Substitutions in a nanobody against a Bacillales glycerophosphodiester phosphodiesterase

Target, a glycerophosphodiester phosphodiesterase from Bacillales: MEQLVLDMVKKKGMQEQVFITSFDHYCLERVRQLDDTIGLGLINIGASPAFFPFAKEIHCGYMSIEHQHITEPFIHRCAEEGIQLISWTVNQESDMKLAAQYPSLLICTNELELWAKVSGQNG

Starting nanobody (numbered sequentially along the chain): QVQLVESGGGLVQPGRSLRLSCAASGYPLRYHPVAWYRQAPGKQRELVASIYIGGGTNYADSVKGRFTISRDNGKNTVYLQMNSLKPEDTAVYYCNVYGGGYWGQGTQVTVSS

In silico complex, binder last:
């Protein structure tokens, strides 16, 4: 599976336009063993400081964590390590207001118009 | 693999200024948070300044009031204006997008009398 996906990305010349994400962290290791340039994203429900040594080892630039498990220390650590933290799935206004306090944080949402209002992008 | 190129480093006396540039080709920086980092010999790399998609910025305490990060979307370039330089600012300076994964060679800044 991993080699087939990598072959498709290379055939279409998209290596700089995509990143591969997975809940299966062994899959991320296997992808990195096969290709040392493609972007990788670690997905998990919980946030753990143990993810940072792993991310460094495989050159994983993204972490996608369920919004209720993201803490301020985790946000700061991601910024310090140059990792893009993505919060999912943020659909409620109150959760959006919390996320908007952290400009380094990206969200995944089904409510784009509400997010635009909350984040002040209506200007 | 996106590669950002740092430039503008050099040898300067304390109290002087430098402006570092971070440029990319074929990769629009306006869609990504960008940060400057620095690494002095024998130390860990540290975050210096960030500029976010909406234009907000953040700075390490050690550089607040002296350094300014800015973005020129027309030139696809991010800058670090470093004023009132101190010997403690001596380091290799790197830029990266959040999520970049790999680090370039950086640009050397040396502040010495």
């Amino acid at each position: 599976m991993e080699q087939l996906v990598l072959d498709m990305v290379k055939k279409k010349g998209m290596q700089e336009q995509v990143f591969i994400t997975s809940f299966d962290h062994y899959c991320l290791e296997r992808v990195r063993q096969l290709d040392d340039t493609i972007g990788l994203g670690l997905i998990n429900i919980g946030a753990s400081p143990a993810f940072f040594p792993f991310a460094k080892e495989i050159h994983c630039g993204y972490m996608s964590i369920e919004h209720q498990h993201i803490t301020e220390p985790f946000i700061h650590r991601c910024a310090e390590e140059g990792i893009q933290l993505i919060s999912w799935t943020v659909n409620q206004e109150s959760d959006m207001k919390l996320a908007a306090q952290y400009p380094s944080l990206l969200i995944c949402t089904n409510e784009l118009e509400l997010w635009a209002k909350v984040s002040g992008q209506n200007g | 693999q996106v590669q950002l190129v740092e430039s503008g480093g050099g040898l300067v006396q304390p109290g002087r200024s430098l402006r570092l540039s971070c440029a990319a080709s074929g990769y629009p920086l306006r869609y990504h948070p960008v940060a400057w980092y620095r690494q002095a010999p024998g130390k860990q790399r540290e975050l210096v300044a960030s500029i976010y998609i909406g234009g907000g910025t953040n700075y390490a305490d050690s550089v607040k009031g002296r350094f300014t990060i800015s973005r020129d979307n027309g030139k696809n370039t991010v800058y670090l204006q470093m004023n009132s330089l101190k010997p403690e600012d001596t380091a290799v300076y790197y830029c990266n997008v959040y999520g970049g994964g790999y680090w370039g060679q950086g640009t050397q800044v040396t502040v010495s009398s």

All structures and effects here were computed from predicted interfaces, not measured.

Mutant 1. The effect of Y to K at position 27 on binding was predicted to be detrimental. In CDR1, Y27 had only grazed the target's E16. A lysine might have paired with that acid, but the mutant had no reliable pose. So faint a contact hardly explained the loss; perhaps the ring helped shape the loop.

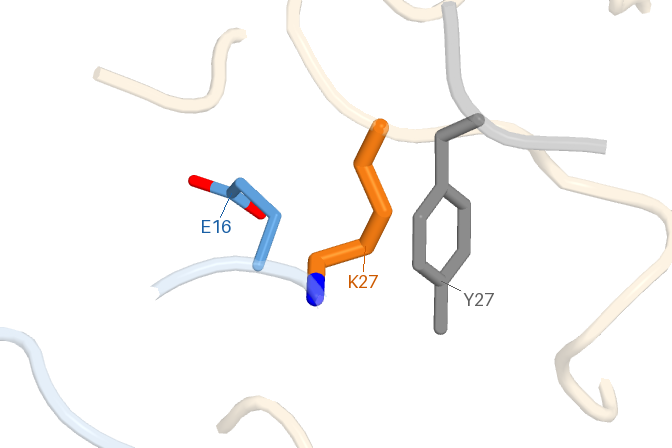
Y to K at position 27 near target E16, with the old side chain gray, the new one orange and target residues blue. The close-ups each come from a single predicted structure, whose polar contacts are dashed; the text counts only contacts that most of the models share.

Mutant 2. Carrying Y to F at position 52, the binder formed a weaker predicted interaction than the starting design. Y52, in CDR2, had rested against the target's loop residues P103 and S104, whereas F52 gave no dependable pose. Only the hydroxyl was removed, so its polarity may have suited this spot, although it had shown no hydrogen bond.

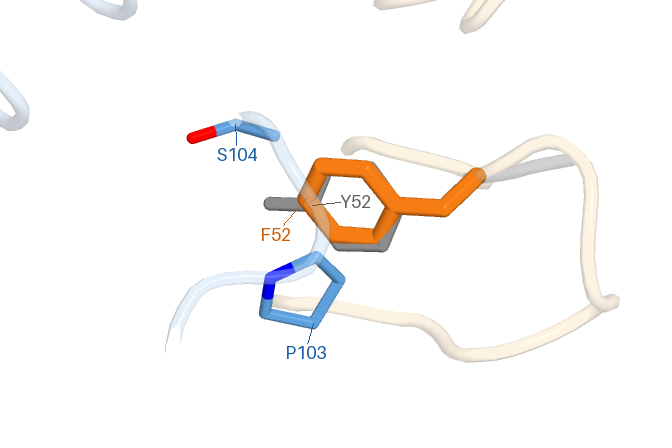
Y to F at position 52, with target P103 and S104.

Mutant 3. With G to H at position 100, predicted recognition of the target was poorer than in the starting design. G100, in CDR3, had just brushed the target's G82, and the histidine version could not be placed confidently. A bulky ring may have been hard to accommodate at this point in the loop.

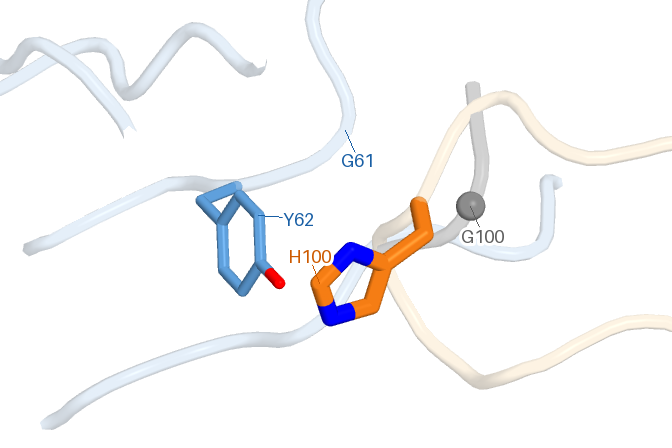
G to H at position 100, with target G61 and Y62.

Mutant 4. With P to H at position 33 and G to L at position 99, the binder was predicted to grip the target far worse. P33 had lightly touched the target's Q84, and G99 had made a backbone-to-backbone hydrogen bond with the target's G82. No convincing pose remained. Leucine could have obstructed that close approach, though the histidine may also have contributed.

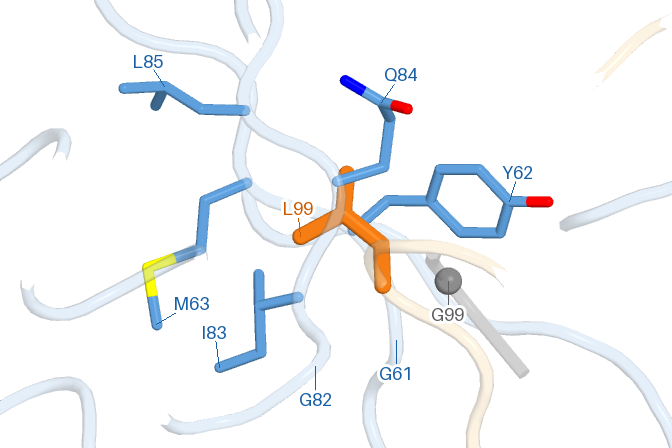
G to L at position 99, with target residues including G61, Y62, G82 and Q84.

Mutant 5. The combined effect of Y to R at position 52 and Y to V at position 98 on predicted binding was strongly detrimental. Y52 had packed on the target's P103 and S104, and Y98, in CDR3, on its A79, Q84 and S104. Losing both rings probably removed much of the packing surface, and the pose became uncertain.

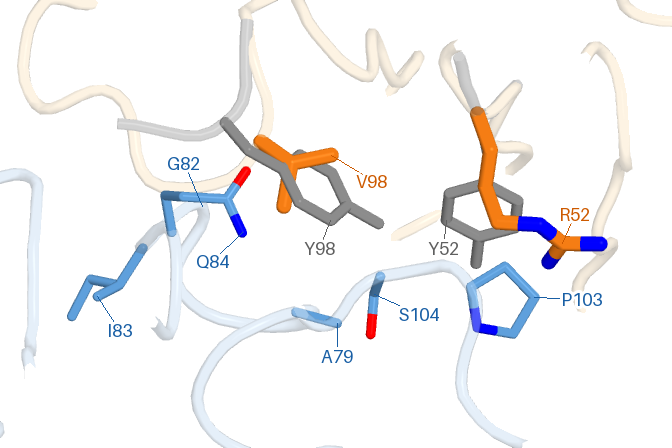
Y to R at position 52 and Y to V at position 98, with target A79, Q84, P103 and S104.

Mutant 6. Carrying Y to F at position 98, the binder formed a stronger predicted interaction than the starting design. The ring moved from the target's A79, Q84 and S104 to its G61, G82, I83 and Q84. Without a hydroxyl to accommodate, it may have settled more easily against this glycine-containing surface.

The pose shifted too. The binder's Y31 and P33 now packed on the target's Q17 and Y62 respectively, and its H32 hydrogen-bonded to the target's E16 backbone. In exchange, the binder's Y37 and G99 lost their hydrogen bonds to target A79 and G82, and Y52 left target P103. This became the best design so far.

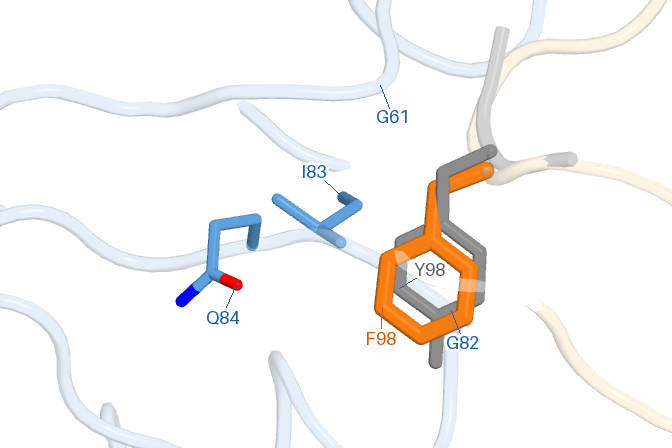
Y to F at position 98, with target G61, G82, I83 and Q84.

Mutant 7. With Y to H at position 52 and Y to T at position 102, predicted recognition was much poorer than in the best design so far. Y52 had lain against the target's Q84 and S104, while Y102, in CDR3, had hydrogen-bonded to its D36 and packed on its T37. The smaller replacements may have lacked the necessary reach, and no trustworthy pose emerged.

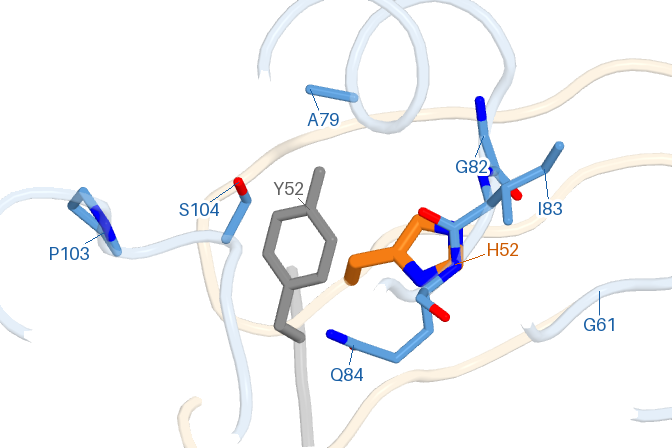
Y to H at position 52, with target residues including Q84, P103 and S104.

Mutant 8. With Y to I at position 27 and G to L at position 99, the binder was expected to hold the target far less well. Y27 had packed on the target's E16, and G99 had skimmed its H59, C60, G61 and G82. As in mutant 4, a pair containing L99 had no reliable pose, which suggested crowding there without proving it.

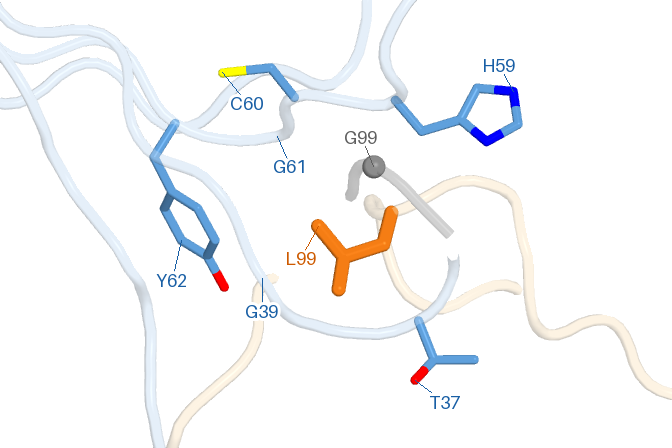
G to L at position 99, with target residues including H59, C60 and G61.

Mutant 9. The effect of R to K at position 30 on binding was predicted to be about neutral. Neither side chain made a lasting contact with the target from this CDR1 position, and the positive charge was kept, so little change was understandable. The best design so far retained R30.

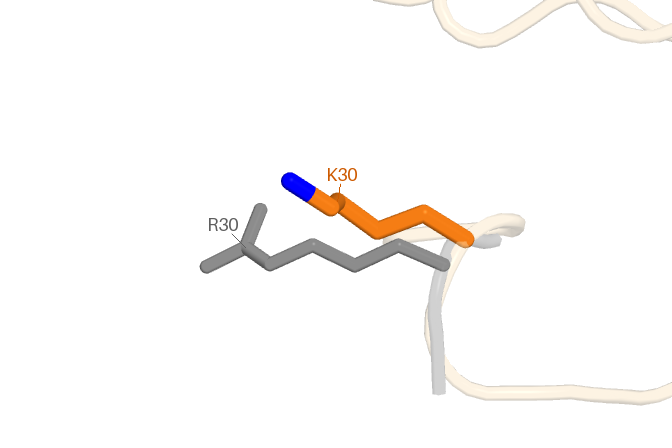
R to K at position 30, with no target residue close enough to draw.

Mutant 10. Carrying F to G at position 98 and Y to H at position 102, the binder formed a far weaker predicted interaction than the best design so far. Glycine left nothing to cover the target's G61, G82, I83 and Q84, and histidine replaced the tyrosine that had engaged its D36 and T37. Either loss could have accounted for the lack of a credible pose.

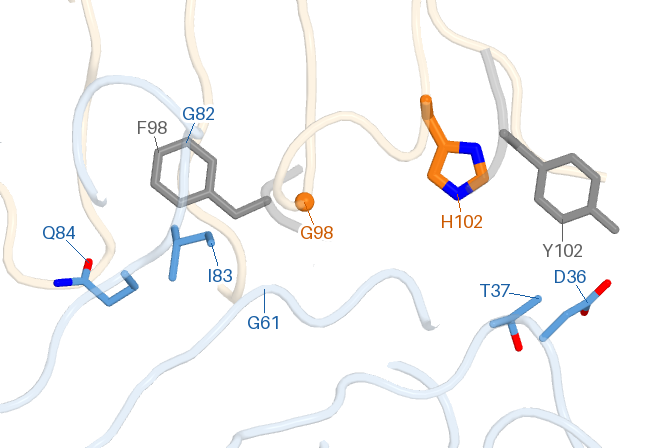
F to G at position 98 and Y to H at position 102, with target D36, T37, G61, G82, I83 and Q84.

Mutant 11. With P to Q at position 33 and G to Y at position 56, modelled recognition was much poorer than in the best design so far. P33 had packed on the target's strand residues Y62 and Q84, and G56, in CDR2, had grazed its P103. Both replacements added bulk near the target, a possible reason why the mutant could not be placed reliably.

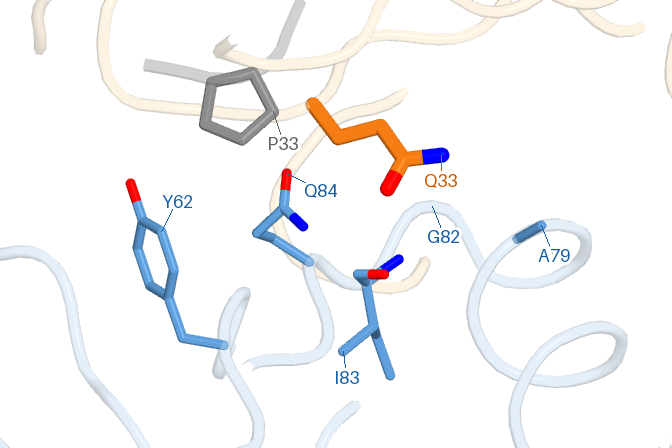
P to Q at position 33, with target residues including Y62 and Q84.

Mutant 12. With N to D at position 58, the binder was predicted to grip the target worse. N58, in CDR2, had barely reached the target's A79, and D58 kept no steady contact. The binder's L47 gained packing on target E80, but Y31 lost target Q17 and F98 lost target G61. The added negative charge may have been unwelcome near the target's acidic E80 and E81.

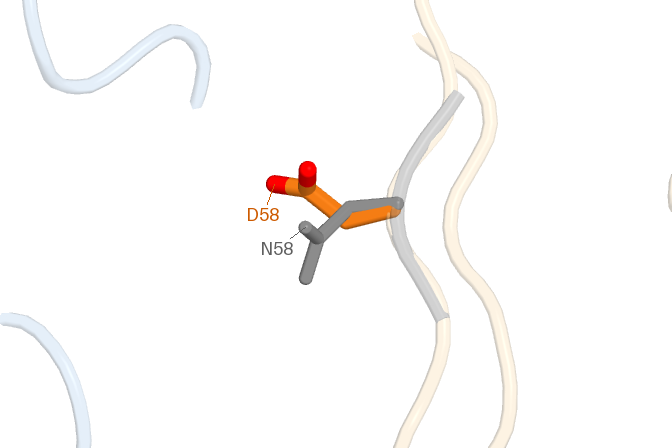
N to D at position 58, with no target residue close enough to draw.

Mutant 13. The effect of P to I at position 33 together with F to P at position 98 on predicted binding was severely detrimental. P33 had met the target's Y62 and Q84, and F98 its G61 and G82 to Q84. No confident placement survived. Proline removed the ring and restricted the backbone, making it a plausible cause, though it was not tested alone.

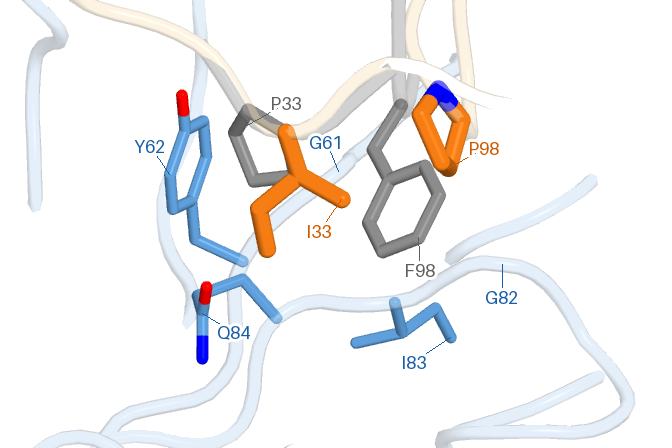
P to I at position 33 and F to P at position 98, with target G61, Y62, G82, I83 and Q84.

Mutant 14. Carrying Y to V at position 31 and P to L at position 33, the binder formed a much weaker predicted interaction than the best design so far. These CDR1 residues had packed on the target's Q17 and on its Y62 and Q84, respectively. Valine may have been too short or leucine too large, and the pose was left unresolved.

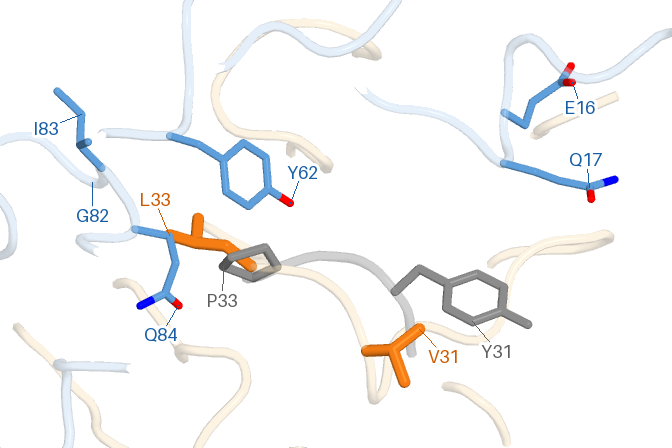
Y to V at position 31 and P to L at position 33, with target residues including Q17, Y62 and Q84.

Mutant 15. With Y to L at position 52, predicted recognition was far poorer than in the best design so far. The tyrosine had packed on the target's Q84 and S104, while leucine yielded no dependable pose. Together with mutant 2, this suggested that hydrophobicity alone was insufficient against these polar residues.

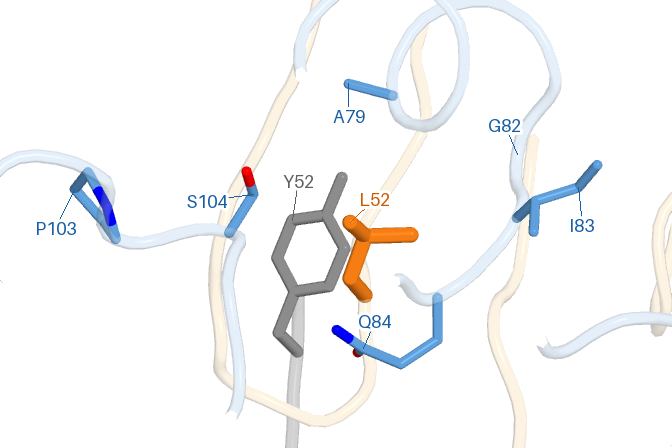
Y to L at position 52, with target residues including Q84, P103 and S104.

Mutant 16. With G to V at position 26 and P to T at position 33, the binder was predicted to grip the target better. V26, like the glycine, only grazed the target's E16. T33 just touched the target's Q84, where proline had packed on both Y62 and Q84.

The pose shifted. The binder's Q1 regained packing on target T37, and its Y37 hydrogen-bonded to the target's A79 backbone and packed on E80. Meanwhile Y31, H32 and F98 lost their respective contacts with target Q17, E16 and G61. The gain probably came from this reseating, with neither substitution separately creditable. Both were carried into the new best design so far.

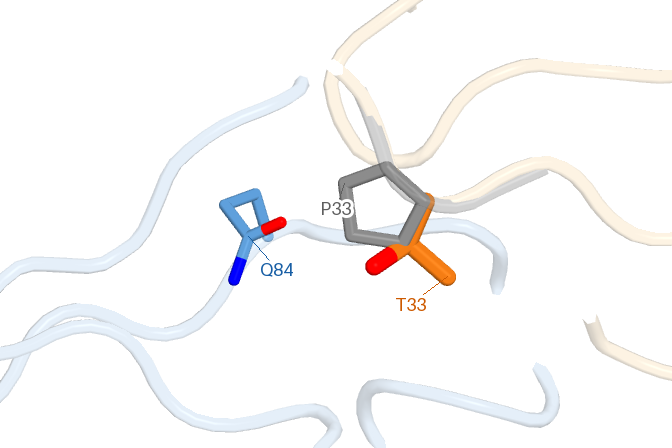
P to T at position 33, with target Q84.

Mutant 17. The effect of G to A at position 101 on binding was predicted to be strongly detrimental. The backbone of G101 had hydrogen-bonded to the target's H59. A101 merely brushed that residue, and the pose moved. Even a methyl group may have been too much here, or the loop may have needed a conformation that favors glycine.

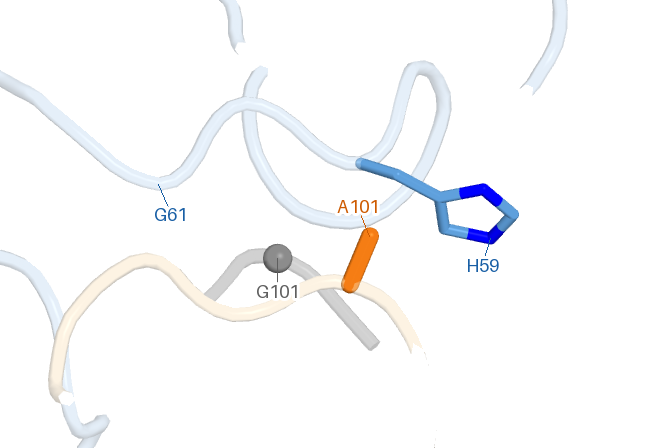
G to A at position 101, with target H59 and G61.

Mutant 18. Carrying R to K at position 30 and G to N at position 100, the binder formed a stronger predicted interaction than the best design so far. G100 had grazed the target's G82, but neither new residue touched the target steadily, so contacts did not explain the gain. K30 had been neutral on an earlier background, hinting at N100. Asparagine tolerates glycine-like turns better than histidine and might have steadied CDR3. Both substitutions were kept.

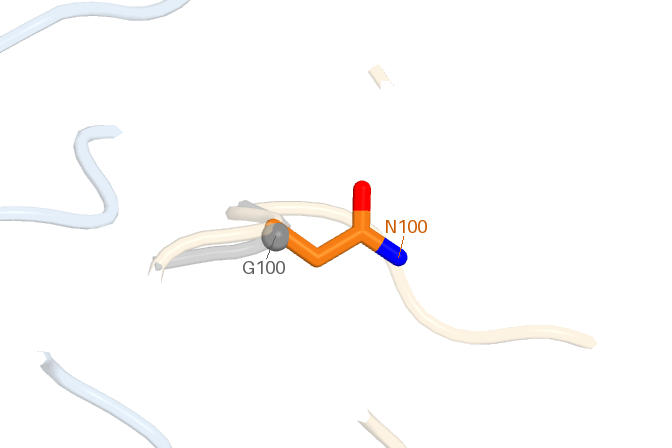
G to N at position 100, with no target residue close enough to draw.

Mutant 19. With Y to R at position 102, predicted recognition was far poorer than in the best design so far. Y102 had packed on the target's R32 and H59 and hydrogen-bonded to R32 and the D36 backbone. R102 made no lasting contact, and the binder's Y37 also lost its packing on target E80. Losing the ring and bringing a positive charge near target R32 were both plausible causes.

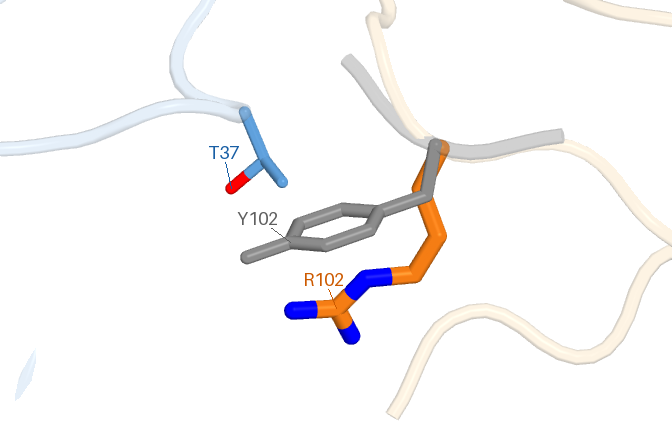
Y to R at position 102, with target T37.

The best design overall was mutant 18, with G to V at position 26, R to K at 30, P to T at 33, Y to F at 98 and G to N at 100. It was predicted to bind far better than the start, with moderate confidence in its interface.

Final sequence: QVQLVESGGGLVQPGRSLRLSCAASVYPLKYHTVAWYRQAPGKQRELVASIYIGGGTNYADSVKGRFTISRDNGKNTVYLQMNSLKPEDTAVYYCNVFGNGYWGQGTQVTVSS

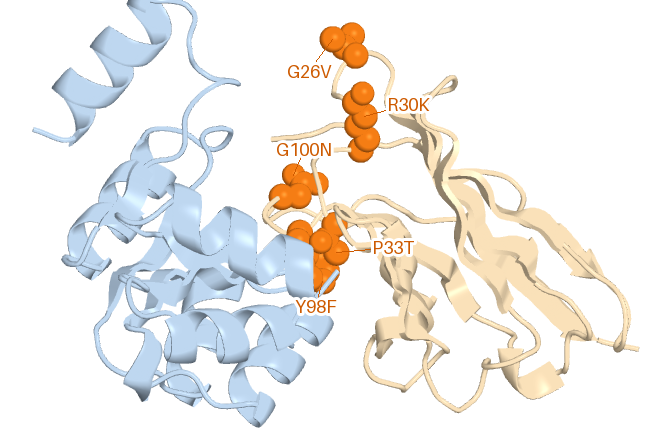
The final complex, with the target pale blue, the binder pale orange and side chains that differ from the start as orange spheres.

For this target, the predictions favored an interface centered on CDR3. They preferred phenylalanine at binder position 98, against target A79 and G82 to Q84, and tyrosine at 102, packing and hydrogen-bonding around target R32, D36 and H59. Glycines at binder positions 99 and 101 supplied backbone hydrogen bonds to target G82 and H59, though the case for G99 rested on paired substitutions. Outside CDR3, they favored tyrosine at 52, against target P103 and S104. Untested framework residues completed the interface: Q1 on target T37, Y37 on target A79, E80 and G82, and L47 on target A79.

The predictions also leaned toward a compact residue at binder position 33 and asparagine at 100, each supported only in combination. They argued against replacing Y52 or Y102, removing the ring at 98, enlarging G99 or G101, and placing lysine at 27, aspartate at 58 or histidine at 100.